# Tuning a nanobody against UPF0102 protein ENJ01_10755

The surface this nanobody covers is largely helical, with hydrophobic side chains set among charged and polar ones, and strand and loop residues alongside. It belongs to UPF0102 protein ENJ01_10755 from a Gammaproteobacteria bacterium.

Target sequence: MEQDARGREAEDRALEFLRQQGMKLVARNFNSRYGEIDLIMQHREQGVIFVEVRYRHSHRWGSGAESVNGKKQAKLIRTALYFLQQNPRWQSMPARFDVIALGGGTQQIDWISDAFSVSAW

Starting nanobody (VHH, 120 residues): EVQLVESGGGLVQAGGSLRLSCAASGFTSYDYFEYWYRQAPGKEREWVAAITDTGIAAYADSVKGRFTISRDNSKNTVYLQMNSLKPEDTAVYYCNVILIGDDDDDEDYWGQGTQVTVSS

Predicted starting complex, target first:
Amino acid sequence: MEQDARGREAEDRALEFLRQQGMKLVARNFNSRYGEIDLIMQHREQGVIFVEVRYRHSHRWGSGAESVNGKKQAKLIRTALYFLQQNPRWQSMPARFDVIALGGGTQQIDWISDAFSVSAW
Amino acid sequence: EVQLVESGGGLVQAGGSLRLSCAASGFTSYDYFEYWYRQAPGKEREWVAAITDTGIAAYADSVKGRFTISRDNSKNTVYLQMNSLKPEDTAVYYCNVILIGDDDDDEDYWGQGTQVTVSS
Repeated sequence: MEQDARGREAEDRALEFLRQQGMKLVARNFNSRYGEIDLIMQHREQGVIFVEVRYRHSHRWGSGAESVNGKKQAKLIRTALYFLQQNPRWQSMPARFDVIALGGGTQQIDWISDAFSVSAW
Repeated sequence: EVQLVESGGGLVQAGGSLRLSCAASGFTSYDYFEYWYRQAPGKEREWVAAITDTGIAAYADSVKGRFTISRDNSKNTVYLQMNSLKPEDTAVYYCNVILIGDDDDDEDYWGQGTQVTVSS
């Protein structure tokens, strides 16, 4: 299967950006039979952040802020919930899902936080 | 086989509350995730909340702080407590269950829906 080199580059850029925001990497390319999550980050005060990285081509692309479609959203939600079930230390902390969208042609980064919330208990 | 029965919908004034129920039967396993979706007239169906078999919950931003999902495993029933209702919450609400094991287009089960109408 052909690996998208721009996808790997986009994830690297997103990870570095999130580290600069005070987050620590918990997991990268988390895979389960329920789905995949690009990055799982921890923030000292904000808790566990599940991150999807998107890359947009060319100068013609519109906003990178468009929301996740219904089927992909369902898979992301169940994968995040599965992660929390397997990692009890994160279950009592706030959790959220963020989208990092990288713009075409330049260093543009759109960070859409609180795309949905996860609550344990 | 698997059957999902929603109940609890109705007409309510803005600011009011409703509690939806989704009773499930026919499962050969207890390991399932339950979702609530809603669809307003002329709009695409949207996710509202989800809960695992152990009680971990997630909510769409539009409903967090107002809606609470919960589960009673002894009755195989999932509840959606809806508080501080707004006219934009008007929709048909659907219960959805996903059994663990499928990896393509997620074979899942849907109830027939229950109407929630919030008047201003």

Numbering runs sequentially along each chain, without an antibody scheme. All structures and binding effects here are computed, and would need experiments to confirm them. Each trial mutates the running best, initially the starting nanobody, and is compared with it.

## 1. Ile100→Phe and Asp106→Ser

In the binder's CDR3, Ile100 rests against target loop residues Arg33 and Tyr34, while Asp106 has no steady partner. Together, the mutations are predicted to make the nanobody bind worse.

The variant has no reliable pose, so contacts cannot explain the loss. The starting design stays.

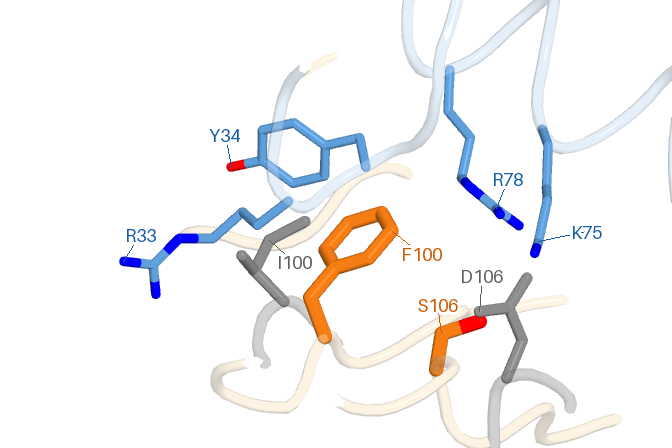
Ile100→Phe and Asp106→Ser, with old side chains in gray, new ones in orange, and target Arg33, Tyr34, Lys75 and Arg78 in blue. Only one of the repeated predictions is pictured each time, with dashes for its possible hydrogen bonds; some don't hold up in repeat predictions, and the text doesn't count them.

## 2. Phe33→Asp and Asp103→Asn

Binder Phe33 in CDR1 lies against target Arg78, and Asp103 in CDR3 grazes target Lys75. After both mutations, the predicted affinity is lower.

No dependable placement emerges, and the pair is dropped. An aspartate near an arginine looks attractive, but it may not replace the broad packing surface of an aromatic ring. Either mutation could be responsible.

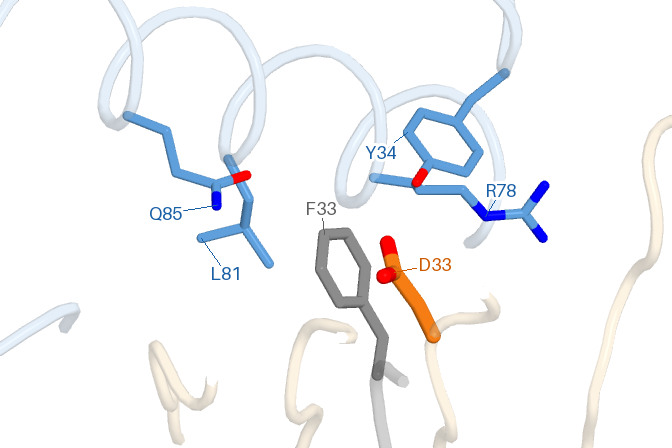
Phe33→Asp with target Tyr34, Arg78, Leu81 and Gln85.

## 3. Ala58→Phe

Ala58 in the binder's CDR2 touches target Val118. With phenylalanine there, the modelled interface is plausibly less stable.

The variant's position is uncertain. A rigid ring may be too bulky for the space available, and alanine stays.

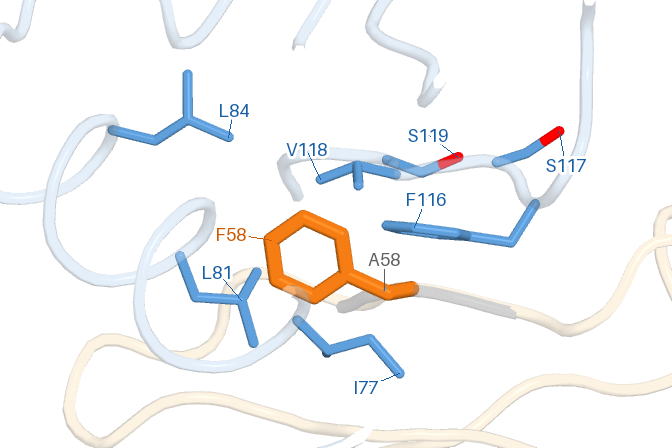
Ala58→Phe laid onto the earlier design's pose, near target Ile77, Leu81, Leu84 and Val118.

## 4. Ala57→Ile

Binder Ala57, also in CDR2, forms a backbone-to-backbone hydrogen bond with target Ser119. The mutation is expected to weaken binding.

There is no trustworthy pose to inspect. Isoleucine has the same backbone groups, but its branched side chain might hinder the close approach that pairing needs. It is not kept.

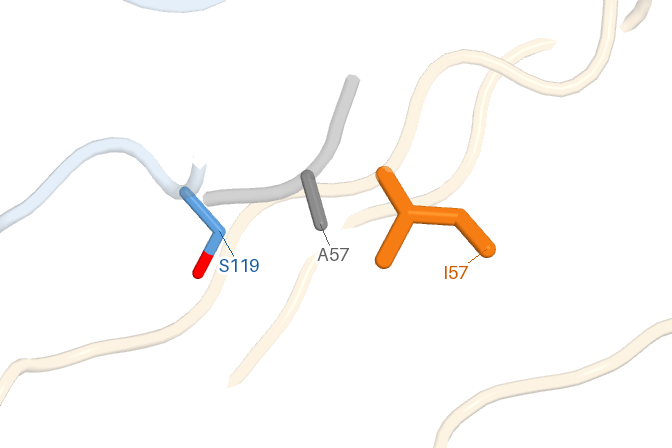
Ala57→Ile beside target Ser119.

## 5. Ala57→Lys and Ala58→Asn

These two binder alanines meet the backbone of target Ser119 and target Val118, respectively. After the mutations, the computed affinity is lower.

Again the complex is poorly defined. Larger polar side chains may be costly to bury here, though their effects cannot be separated. The starting design remains the running best.

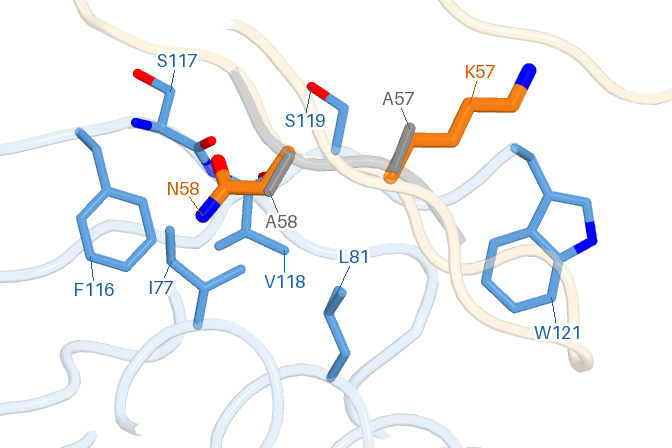
Ala57→Lys and Ala58→Asn laid onto the earlier design's pose, near target Val118, Ser119 and Trp121.

## 6. Ile56→Val and Ala58→Leu

Binder Ile56 in CDR2 contacts target Leu81, Gln85, Gln91 and Trp121, while binder Ala58 touches target Val118. The interface after these mutations is predicted to be far more stable, and both are carried forward.

The pose shifts. Leu58 nestles against target Ala80, Leu81 and Leu84 on the helix and Phe97 on a strand, and Val56 meets target Leu84, Gln85 and Gln91. Elsewhere, binder Asp61 reaches target Asp114, binder Lys64 hydrogen-bonds to the backbone of target Ala95, and binder Ile100 picks up target Arg78. Binder Thr52 loses its hydrogen bond to target Gln85.

Leucine probably fits this hydrophobic patch in a way that the flat phenylalanine of trial 3 does not. The smaller valine may also permit the shift, so credit belongs to the pair.

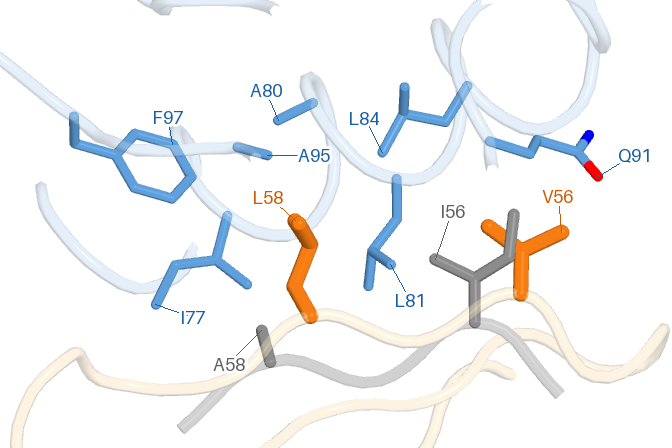
Ile56→Val and Ala58→Leu with target Ala80, Leu81, Leu84, Gln91 and Phe97.

## 7. Thr52→Ile

Binder Thr52 in CDR2 now sits against target Leu81 and Gln85 without a hydrogen bond. The mutation makes the nanobody a better predicted binder and joins the running best.

Ile52 only brushes those two residues. The new contacts appear in CDR1, where binder Asp31 forms a salt bridge with target Arg33 and both packs against and hydrogen-bonds to target Tyr34. Removing a hydroxyl that lacks a target partner may help, but the local contacts do not explain the gain.

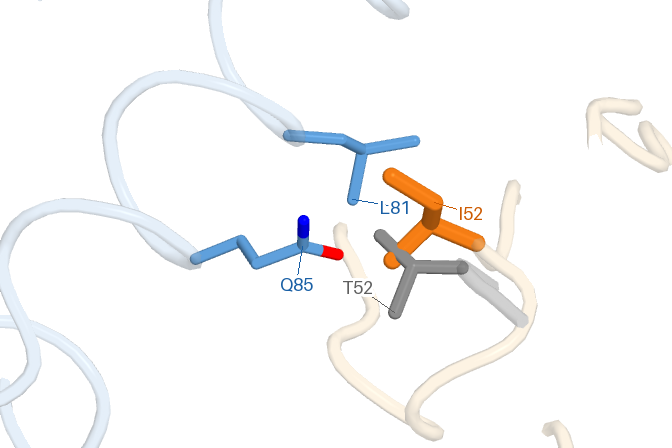
Thr52→Ile with target Leu81 and Gln85.

## 8. Glu34→Met and Asp106→Ser

Binder Glu34 in CDR1 has no lasting target contact, whereas binder Asp106 now forms a salt bridge with target Arg78. After the mutations, the predicted affinity is far lower.

Met34 finds no steady partner either, and Ser106 just skims target Lys71. The lost salt bridge is one suspect, but replacing Glu34 could also disturb how the binder supports its loops. The running best is unchanged.

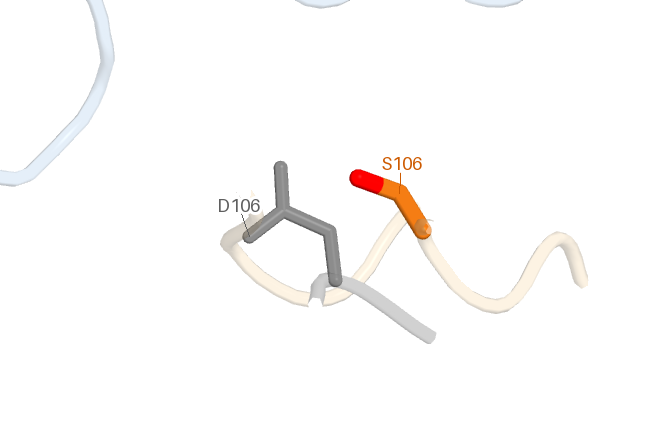
Asp106→Ser with the old binder laid onto the new pose and no target residue close enough to draw.

## 9. Ile100→Phe and Asp106→Ser

The mutations of trial 1 return, with binder Ile100 now against target Tyr34 and Arg78, and binder Asp106 paired with that arginine. This time the modelled interface is plausibly more stable, and both are kept.

Phe100 retains both partners, and binder Gly101 gains a backbone hydrogen bond to target Arg33. Ser106 makes no steady contact. An aromatic ring may suit the tyrosine and arginine in the shifted pose, which would explain why the same pair fares differently. The salt bridge appears dispensable here, pointing toward Glu34→Met as the problem in trial 8 without proving it.

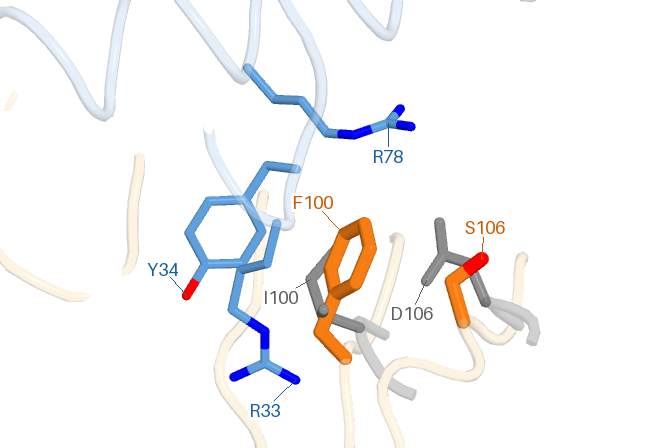
Ile100→Phe and Asp106→Ser with target Arg33, Tyr34 and Arg78.

## 10. Ile52→Thr and Thr54→Val

In the binder's CDR2, Ile52 now leans on target Leu81, and Thr54 touches and hydrogen-bonds to target Gln85. The pair is predicted to make binding far worse.

The variant cannot be placed with confidence and is discarded. It reverses the favorable mutation of trial 7 and swaps the hydroxyl of Thr54 for a methyl group, so both changes may contribute.

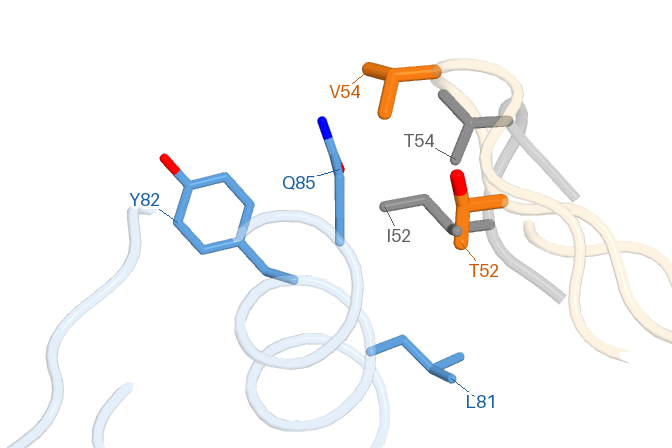
Ile52→Thr and Thr54→Val with target Leu81, Tyr82 and Gln85.

## 11. Asp31→Tyr

Binder Asp31 holds target Arg33 through a salt bridge and target Tyr34 through a hydrogen bond and packing. After the mutation, the expected affinity is much lower.

No reliable pose results. Tyrosine is neutral and much larger, so it probably cannot stand in for a compact carboxylate serving both loop residues. Asp31 stays.

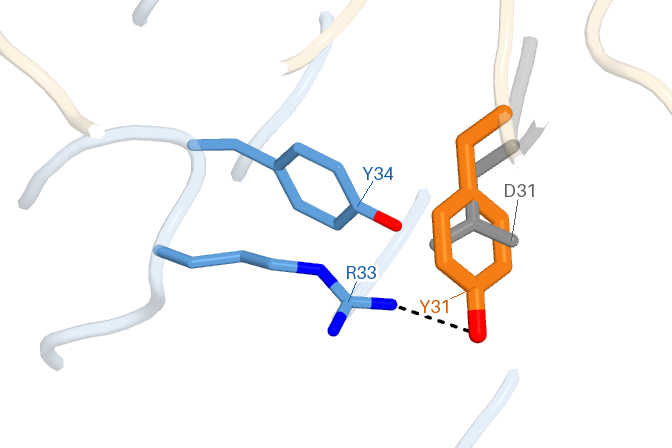
Asp31→Tyr with target Arg33 and Tyr34.

## 12. Val56→Tyr

Binder Val56 lies against target Leu84 and Gln85. With tyrosine, the interface is predicted to be much less stable.

The new contacts are uncertain, but a large ring may crowd the helix and displace neighboring CDR2 residues. Valine is retained.

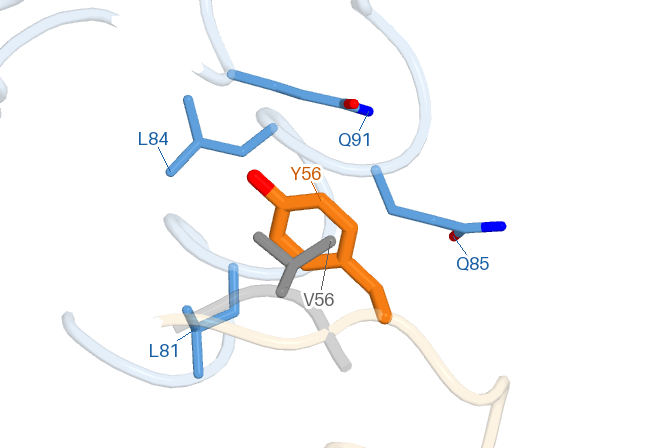
Val56→Tyr with target Leu81, Leu84, Gln85 and Gln91.

## 13. Thr54→Val and Leu58→Ala

Binder Thr54 hydrogen-bonds to target Gln85, and binder Leu58 covers target Ala80, Leu81, Leu84 and Phe97. The mutations make predicted binding worse and are not kept.

The pose shifts, leaving Val54 in faint contact with target Trp121 and Ala58 on target Leu81 alone. Binder Phe33, Trp47 and Val56 lose target Leu81, Phe97 and Leu84, respectively. Binder Ile52 gains target Tyr82, and binder Asp53 takes over the hydrogen bond to target Gln85, but these apparently do not make up for the lost packing.

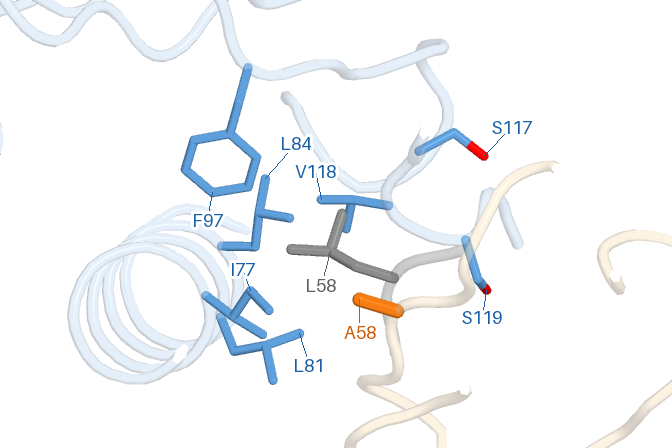
Leu58→Ala with target Ile77, Leu81, Leu84 and Phe97.

## 14. Phe33→Ile and Leu58→Ser

Binder Phe33 spans target Tyr34, Arg78 and Leu81, while binder Leu58 occupies the hydrophobic patch. After the mutations, the computed affinity is far lower.

The variant has no well-defined placement and is set aside. Losing the ring and offering a small polar serine to a greasy surface could each be costly.

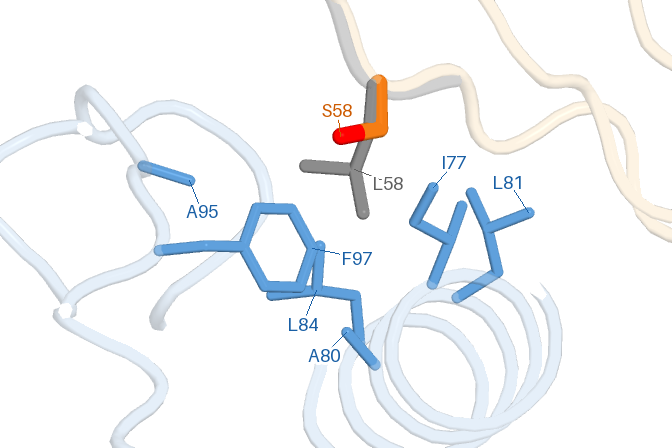
Leu58→Ser laid onto the earlier design's pose, with target Ala80, Leu81, Leu84 and Phe97.

## 15. Thr54→Gln

Binder Thr54 sits against target Gln85 and hydrogen-bonds to it. The modelled interface after this mutation is plausibly far less stable.

The nanobody adopts a different pose, with Gln54 only grazing target Arg78 and Leu81. Glutamine can also form hydrogen bonds, so threonine's short reach and shape probably matter. Thr54 stays.

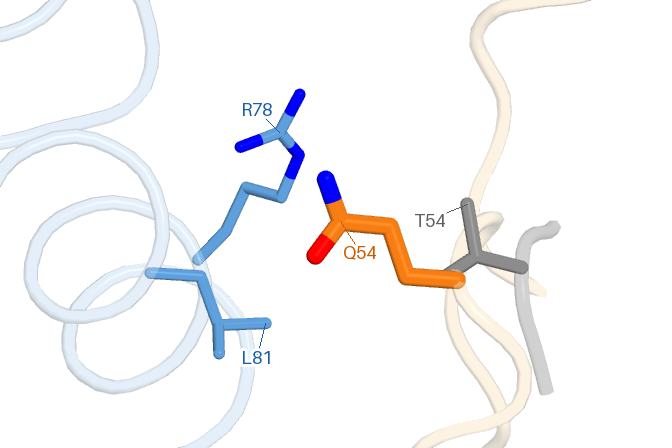
Thr54→Gln with the old binder laid onto the new pose, near target Arg78 and Leu81.

## What this target wants from a binder

The overall best comes from trial 9. It carries Thr52→Ile, Ile56→Val, Ala58→Leu, Ile100→Phe and Asp106→Ser, has a confidently modelled interface, and is predicted to bind far better than the start.

Final sequence: EVQLVESGGGLVQAGGSLRLSCAASGFTSYDYFEYWYRQAPGKEREWVAAIIDTGVALYADSVKGRFTISRDNSKNTVYLQMNSLKPEDTAVYYCNVILFGDDDDSEDYWGQGTQVTVSS

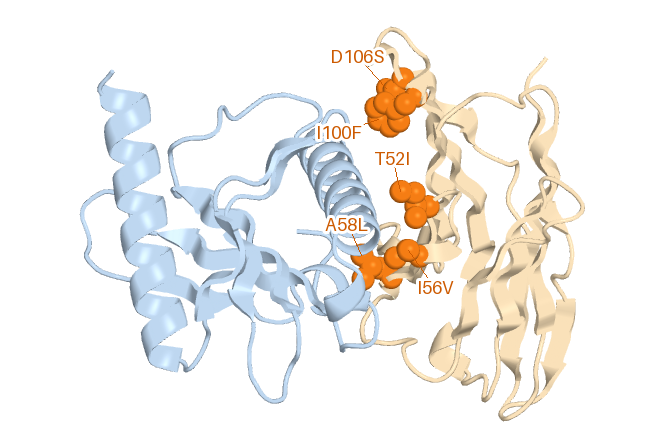
The whole final complex, with the target pale blue, the binder pale orange and side chains that differ from the start as orange spheres.

The predictions favor aliphatic side chains on the target's hydrophobic face around Leu81 and Leu84: leucine at binder position 58, valine at 56 and isoleucine at 52. Binder Tyr35 and framework Trp47 extend the coverage over target Ile77. At target Gln85, they favor a short hydrogen-bonding partner, binder Thr54.

Around target Tyr34 and Arg78, the favored design places the aromatic rings of binder Phe33 and Phe100. Target Arg33 takes salt bridges from binder Asp31 and Asp104 and a backbone hydrogen bond from binder Gly101.

In the binder, the predictions argue against tyrosine at 31 or 56 and glutamine at 54, and, in the starting design, against isoleucine at 57 or phenylalanine at 58. Shrinking Leu58 or replacing Phe33 or Glu34 also looks unfavorable, although that evidence comes only from paired mutations.